# Side-chain replacements in a minibinder against glutaredoxin 3

Target, glutaredoxin 3 from a Planctomycetota bacterium: MTTKPKVTVYRTAYCPFCIQAVRFLRELGVEFEEVSLDDHPDRRAFTSSILPGHTTVPLVVVGDRPLGGLDDLHALHRRGALLSALSG

Starting binder, 90 residues: SDEAIKENLRLLIESMIKKEPPPTEDDAKDFVDNLLRENPGVTVAQLKRLFDETVEIEKSKMTAKNLRRLKNHFRVILRVLRQRLREMAQ

Folding the sequences together gives this model.
């Protein structure tokens, strides 16, 4: 694999679940970008436009493929599928 | 579990110590919706008890201002949780 998809974590400043998601990705050695929605006029509409039905932060996206929130990362990890999902 | 909820409350307190400006109602809504997804059986009484326990452990790290802001935000969190639980019961 010669290029890796960009991993983006949409988050806010006062978000314990975002802190846990970021910590989890760092512990796995995954490169990612954090994008703040603190100034976004409608965070729920924004996240839902990326992943229908997902109205909260964190929202983790790999390239143009949304993975979901912290619970989705945990579920993928339990299945042994998280690193492959983050790669691509 | 109580341990998972307390860890989330501890992280909220840590953010309140480190960050300006104050949290918003949208922050409270996100906290509650994530809380319910991770802990679907959580009750208002349970969350209030765990908040009080967590504050007792962490209060030596907080100024009076931090504590007031935290308590104010938590009142919003409880209001949102009550509303979400009523909606789920319909």
């Amino acid at each position: 694999m010669t290029t890796k998809p960009k991993v983006t974590v949409y988050r806010t400043a006062y978000c314990p679940f975002c802190i846990q998601a970021v910590r989890f990705l760092r512990e796995l050695g995954v490169e990612f970008e954090e994008v703040s929605l603190d100034d976004h006029p409608d965070r729920r509409a924004f996240t839902s436009s990326i992943l229908p039905g997902h109205t909260t932060v964190p929202l983790v996206v790999v390239g143009d493929r949304p993975l979901g929130g912290l619970d989705d990362l945990h579920a993928l990890h339990r299945r042994g599928a998280l690193l492959s999902a983050l790669s691509g | 579990s109580d341990e998972a909820i307390k860890e989330n409350l501890r992280l909220l307190i840590e953010s309140m110590i480190k960050k300006e400006p104050p949290p918003t109602e949208d922050d409270a809504k996100d906290f509650v919706d994530n809380l319910l997804r991770e802990n679907p059986g959580v009750t208002v009484a349970q969350l209030k008890r765990l908040f009080d326990e967590t504050v007792e452990i962490e209060k030596s790290k907080m100024t009076a201002k931090n504590l007031r802001r935290l308590k104010n935000h938590f009142r919003v969190i409880l209001r949102v949780l009550r509303q979400r639980l009523r909606e789920m019961a319909q």

The site on the target comprised loop residues A13, Y14, C15, T56 and V57, helical residues P16, F17, I19 and Q20, and charged groups at R23, D38, R43, R44 and D71. The binder approached it mainly through helices 1 and 2 and the loop between them. All structures and binding effects described here were computed, and none was tested experimentally.

Each candidate was built on and compared with the current lead, initially the starting binder. Replacements always refer to binder residues.

## 1. N8→W/D27→W

N8→W/D27→W was predicted to be strongly detrimental to binding. In helix 1, N8 had rested against target P16 and F17 and hydrogen-bonded to Q20. In helix 2, D27 had touched target Y14 and formed a salt bridge with R43, close to the like-charged D38. The candidate yielded no reliable bound arrangement. The bulky indoles may have crowded the interface, but neither could be blamed individually.

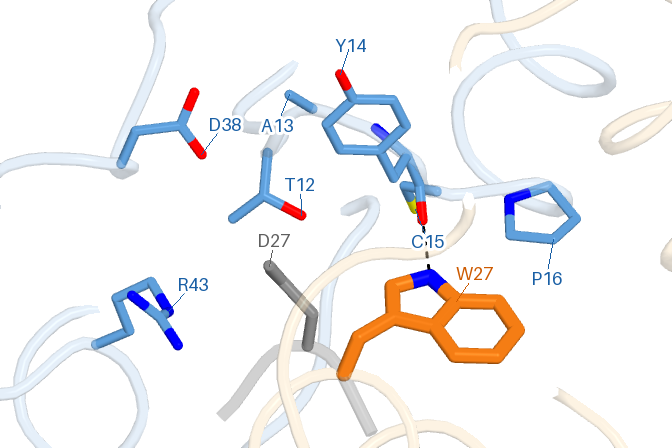
D27→W near target Y14, D38 and R43, with the old side chain in gray, the new one in orange and target residues in blue. Throughout, dashed lines are the polar contacts of just the one model drawn; the description keeps to bonds found in a majority of the models.

## 2. E38→Q

Predicted affinity improved with E38→Q. E38, in helix 2, had touched target F17 and hydrogen-bonded to the backbone of D71, bringing two negative charges together. Q38 kept only the F17 contact, and binder D33 lost contact with target T56. Relief of charge repulsion probably outweighed these losses. This candidate became the current lead.

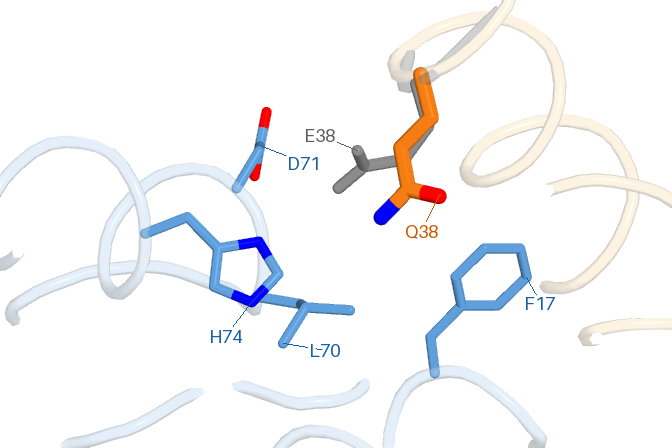
E38→Q with target F17, L70, D71 and H74.

## 3. E20→D/D27→G

The E20→D/D27→G variant engaged the target far less strongly than the current lead in the model, and its placement was uncertain. Loop residue E20 had only grazed target Y14, whereas D27 had paired with target R43. Glycine cannot form that salt bridge and tends to destabilize helices, making it the likelier cause, although it was not tested alone.

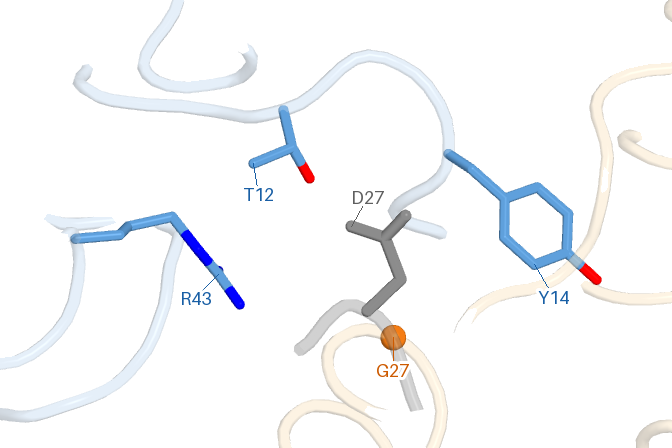
D27→G with target T12, Y14 and R43.

## 4. F31→V

For binding to the target, F31→V was computed to be highly unfavorable. The F31 ring, in helix 2, had lain against target P16 and F17, while valine only brushed Y14 and P16. The smaller side chain apparently could not fill this hydrophobic part of the interface.

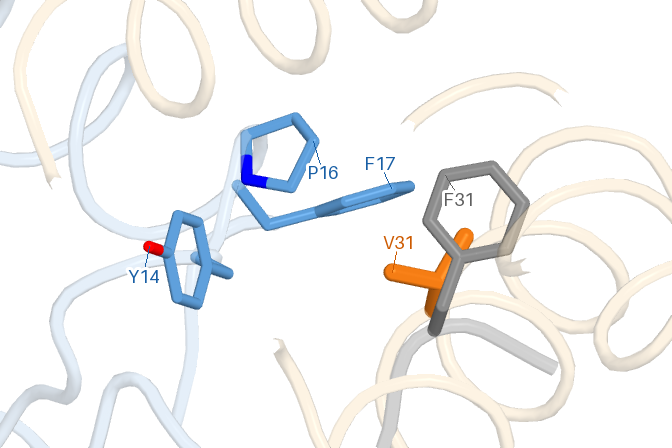
F31→V with target Y14, P16 and F17.

## 5. R69→S

Modeled affinity was essentially unaltered by R69→S. R69 had reached from helix 4 to hydrogen-bond with target Y14, whereas serine made no persistent contact. That bond therefore appeared dispensable.

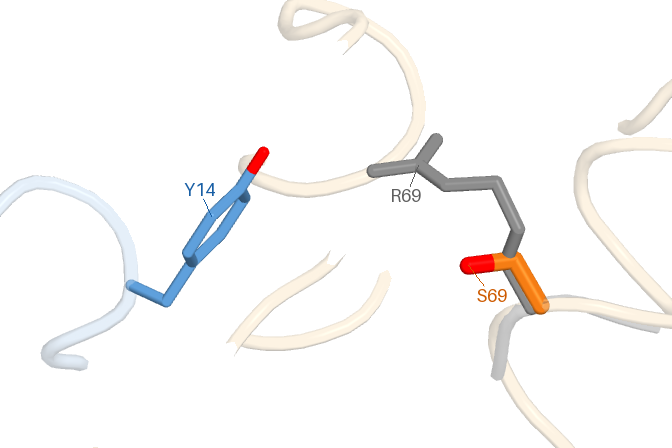
R69→S beside target Y14.

## 6. K19→H/K29→M

The K19→H/K29→M variant was predicted to engage the target more strongly than the current lead. In the loop, H19 retained the lysine's side-chain contact and backbone hydrogen bond with target Y14 and also reached A13. In helix 2, M29 lay against target R44, as K29 had.

Binder S15 and D30 gained hydrogen bonds to the backbones of target A13 and V57, respectively, while D30 lost its salt bridges to R43 and R44. A closer fit to the target loops, or less positive charge beside its R44, could explain the gain, but the replacements were not separated. Both joined Q38 in the current lead.

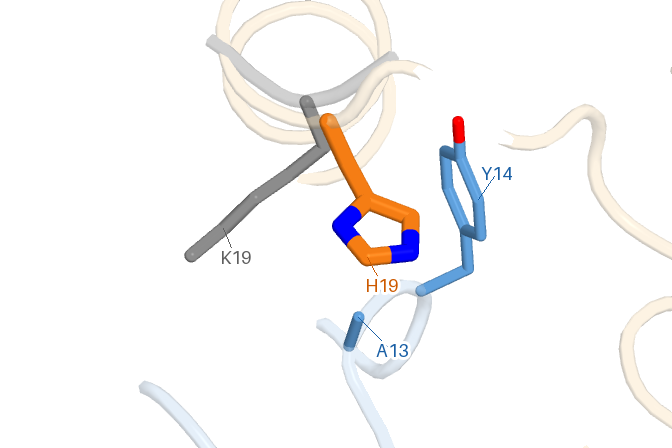
K19→H with target A13 and Y14.

## 7. L35→A

L35→A was predicted to be neutral for binding. Both side chains at this helix 2 position only skirted target F17, suggesting that leucine's bulk added little. Binder N8 also lost contact with target P16, at no evident cost.

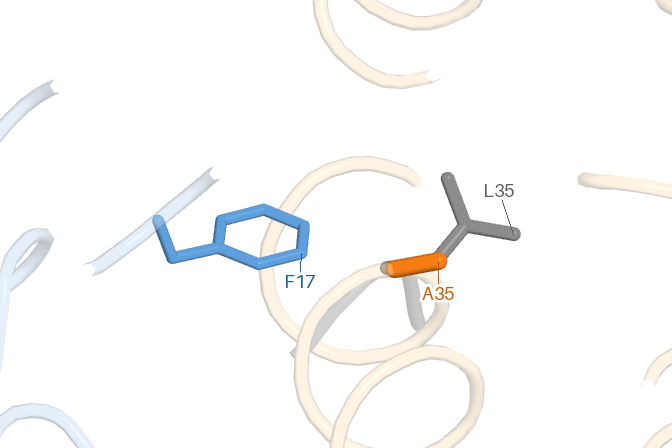
L35→A beside target F17.

## 8. D30→L

Computed affinity stayed about the same with D30→L. In helix 2, D30 had touched target T56 and hydrogen-bonded to the V57 backbone, while leucine nestled against C15, T56 and V57. Binder D26 gained a salt bridge to target R43, but binder M29, F31 and R37 lost contact with target R44, F17 and D71, respectively. The gains and losses seemed to cancel.

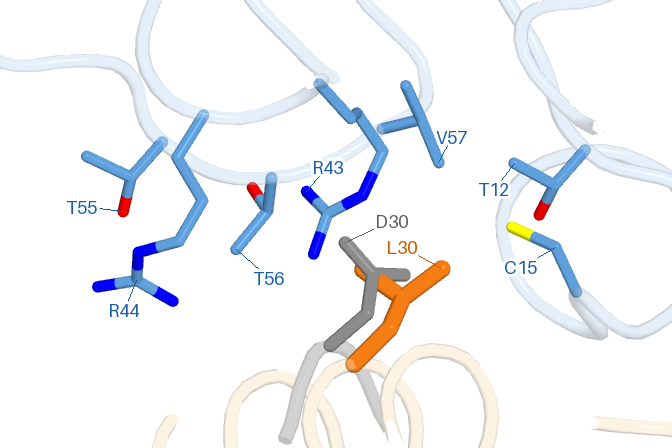
D30→L with target C15, R43, R44, T56 and V57.

## 9. R37→H

The R37→H variant was expected to bind about as strongly as the current lead. R37, in helix 2, had hydrogen-bonded to target T56 and rested against D71. Histidine stayed against D71 and hydrogen-bonded to it instead, apparently an even exchange.

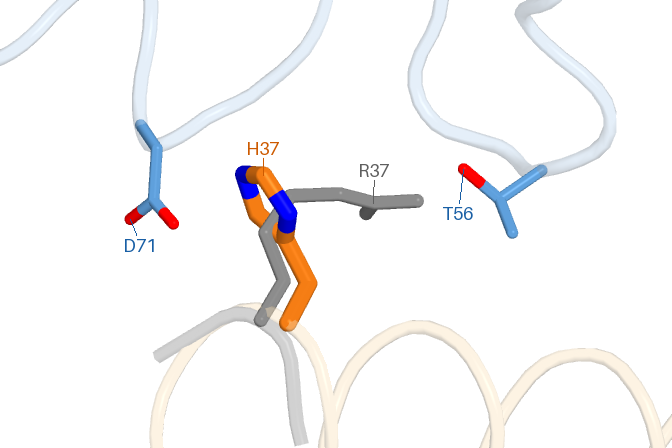
R37→H with target T56 and D71.

## 10. D26→N/N34→F

In the model, D26→N/N34→F was severely detrimental to binding. Both positions lay in helix 2, and residue 26 remained in marginal contact with target R43. N34 had touched target F17 and T56 and hydrogen-bonded to the V57 backbone, whereas phenylalanine lay against C15, P16 and F17 without that bond. Binder N8, M29 and D30 lost contact with target F17, R44 and T56, respectively. A large ring displacing a fitted amide was a plausible cause, though it was not isolated.

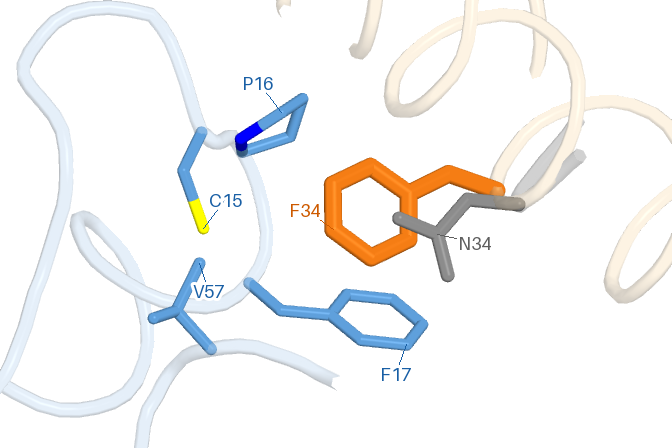
N34→F with target C15, P16, F17 and V57, the old binder superimposed on the new pose.

## 11. S15→N/R37→I

S15→N/R37→I left predicted affinity largely unchanged. In helix 1, residue 15 still touched target Y14, and its hydrogen bond moved from the A13 backbone to that of Y14. I37 kept contact with target D71 but lost the bond to T56, again suggesting that arginine was not required. Binder L12 replaced N8 against target P16, and binder E7 lost its salt bridge to target R23.

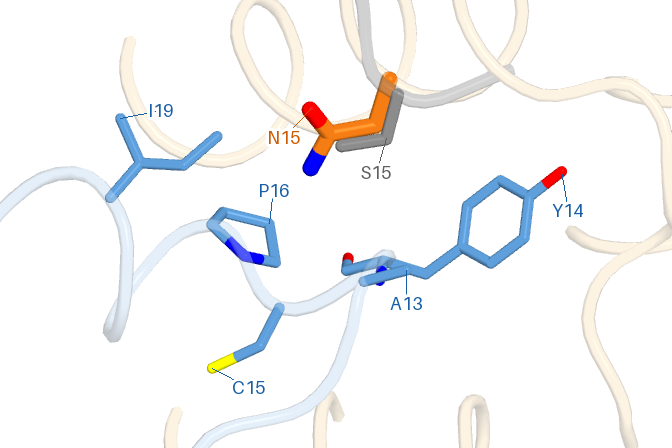
S15→N with target A13, Y14, C15 and P16.

## 12. H19→V/Q38→E

The H19→V/Q38→E variant was modeled as engaging the target less strongly than the current lead. Valine preserved the histidine's contacts with target A13 and Y14. E38 regained its hydrogen bond to the target D71 backbone, along with the nearby like charge. Binder D30 traded its bond to target V57 for salt bridges to R43 and R44. Read alongside candidate 2, the result pointed to renewed repulsion at position 38.

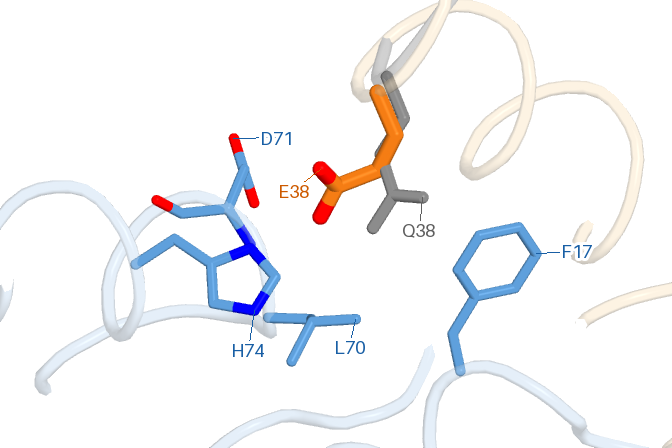
Q38→E with target F17, L70, D71 and H74.

## 13. M16→I

For predicted binding, M16→I was neutral. Isoleucine lay against target Y14 from helix 1, as methionine had, and either hydrophobic side chain seemed to suit the aromatic ring.

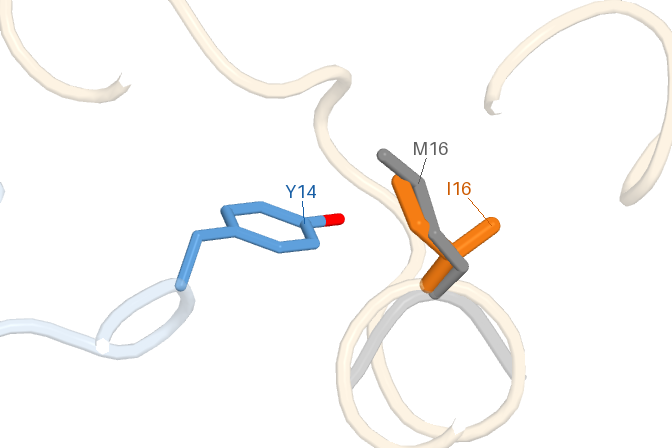
M16→I beside target Y14.

## 14. H19→T/M62→L

Estimated affinity was little altered by H19→T/M62→L. Threonine lost contact with target A13 but still touched Y14 and kept the backbone hydrogen bond to it, which requires no particular side chain. Loop residue 62 had no lasting target contact in either form.

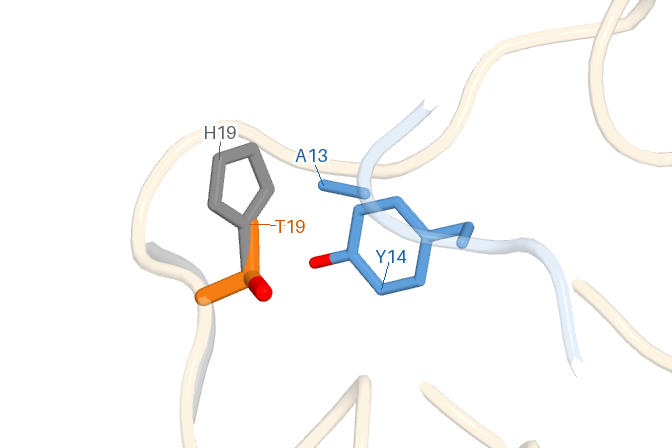
H19→T with target A13 and Y14.

## 15. M16→H

The M16→H variant was predicted to bind less strongly than the current lead. Histidine still touched target Y14, while binder L12 gained contact with target P16 and binder D30 a salt bridge to target R44. These contacts did not explain the decline. Since isoleucine was tolerated, the more polar imidazole may have been a poorer partner for the tyrosine.

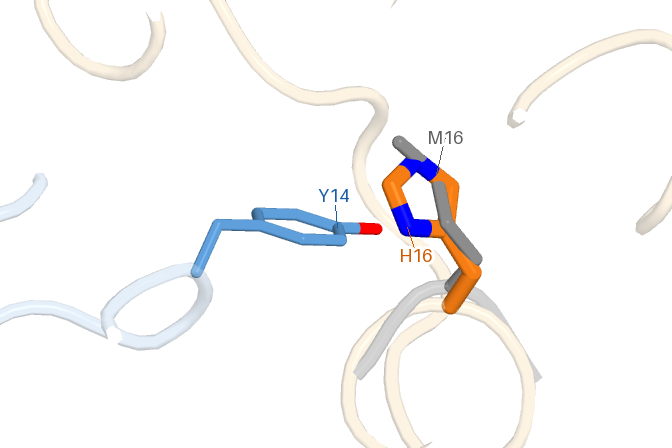
M16→H beside target Y14.

## 16. S15→A/H19→V

S15→A/H19→V was computed to be neutral for binding. Alanine remained against target Y14 without the hydrogen bond to the A13 backbone, which therefore seemed unnecessary. Valine again reproduced the histidine's contacts with target A13 and Y14.

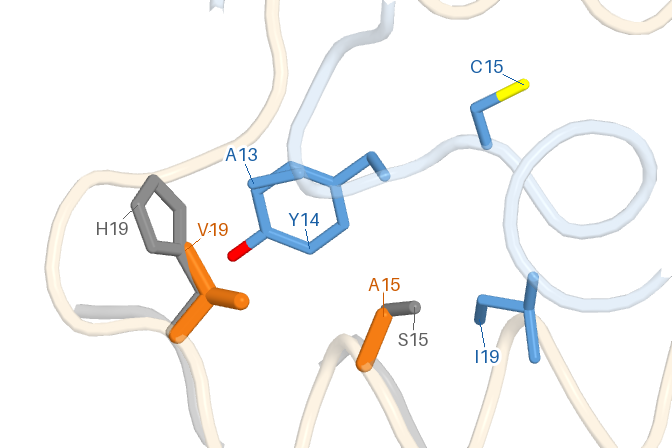
S15→A/H19→V with target A13, Y14, C15 and I19.

## 17. L11→R

Predicted affinity was compromised by L11→R. In helix 1, leucine had sat against target P16, I19 and Q20. Arginine kept P16 and I19 but brought a positive charge close to target R23, probably a poor match for this partly hydrophobic patch. Binder E7 and N8 also lost their contacts with target R23 and P16, respectively, although the same losses had been tolerated in candidate 11.

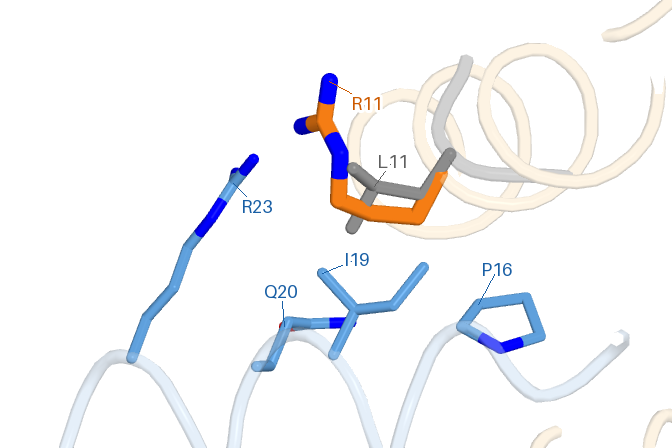
L11→R with target P16, I19, Q20 and R23.

## 18. D26→E

The D26→E variant engaged the target about as strongly as the current lead in the model. Aspartate had scarcely reached target R43, whereas the longer glutamate rested against it and hydrogen-bonded to the R44 backbone. It also approached the acidic target D42, which may have offset those gains.

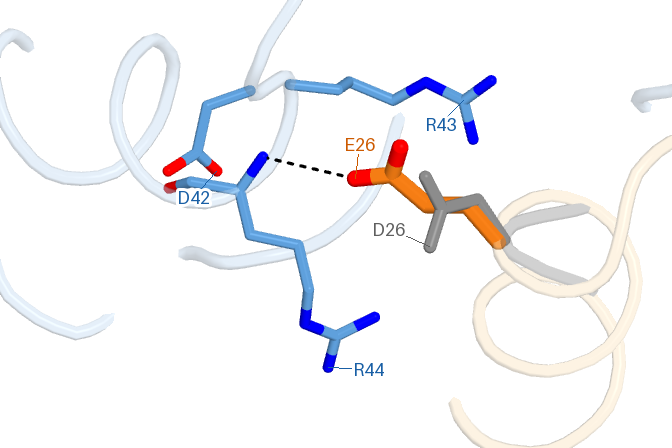
D26→E with target D42, R43 and R44.

## 19. H19→V/Q46→D

H19→V/Q46→D was expected to have no appreciable effect on binding. Valine maintained the contacts with target A13 and Y14, and residue 46, in helix 3, made no sustained target contact before or after. Tolerance of V19 here and in candidate 16 further implicated E38 in the predicted weakening of candidate 12.

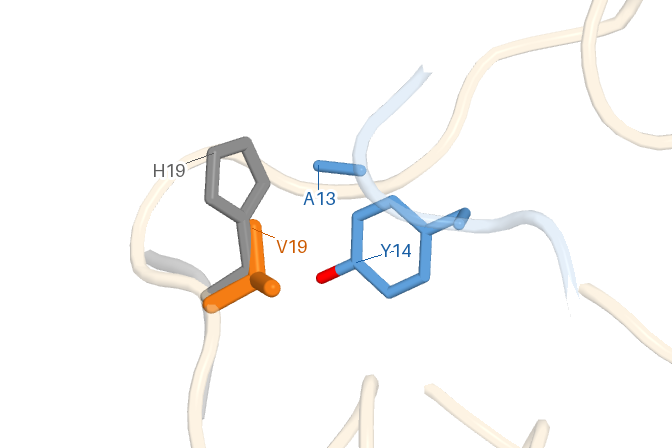
H19→V with target A13 and Y14.

## Final design and interface preferences

Candidate 6, carrying K19→H/K29→M/E38→Q, was the best design overall. It was predicted to bind far better than the starting binder, with a confidently modeled interface.

Final sequence: SDEAIKENLRLLIESMIKHEPPPTEDDAMDFVDNLLRQNPGVTVAQLKRLFDETVEIEKSKMTAKNLRRLKNHFRVILRVLRQRLREMAQ

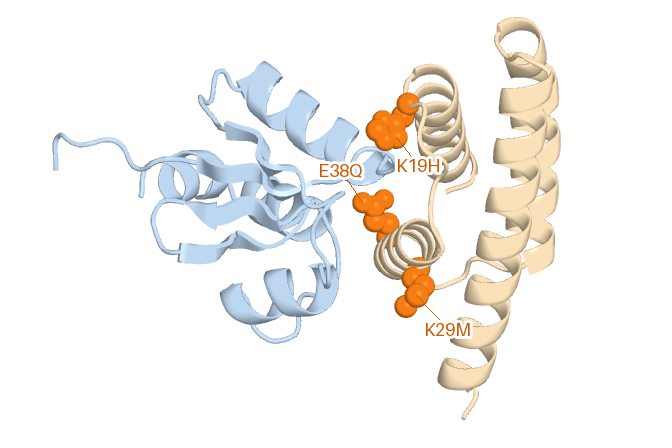
The final complex, with the target in pale blue, the binder in pale orange and side chains differing from the start as orange spheres.

The predictions favored hydrophobic coverage of the target's Y14–Q20 stretch: a large aromatic side chain at binder position 31 against target P16 and F17, leucine at 11 against P16 and I19, and methionine or isoleucine at 16 against Y14. At binder position 38, they favored a neutral amide beside target F17 and D71. They also supported retaining binder N8 near target Q20, D27 opposite R43 and N34 at the V57 backbone, though only through paired replacements. H19 and M29 were favored together, but position 19 also accepted valine or threonine with its backbone bond to target Y14 intact.

Binder positions 15, 26, 30, 35, 37 and 69 tolerated some variation without predicted gain. The models argued against an acid at 38 near target D71, arginine at 11 near target R23, histidine at 16 and a small side chain at 31. Less certainly, they disfavored glycine at 27 and bulky rings in place of the small polar residues at 8, 27 and 34.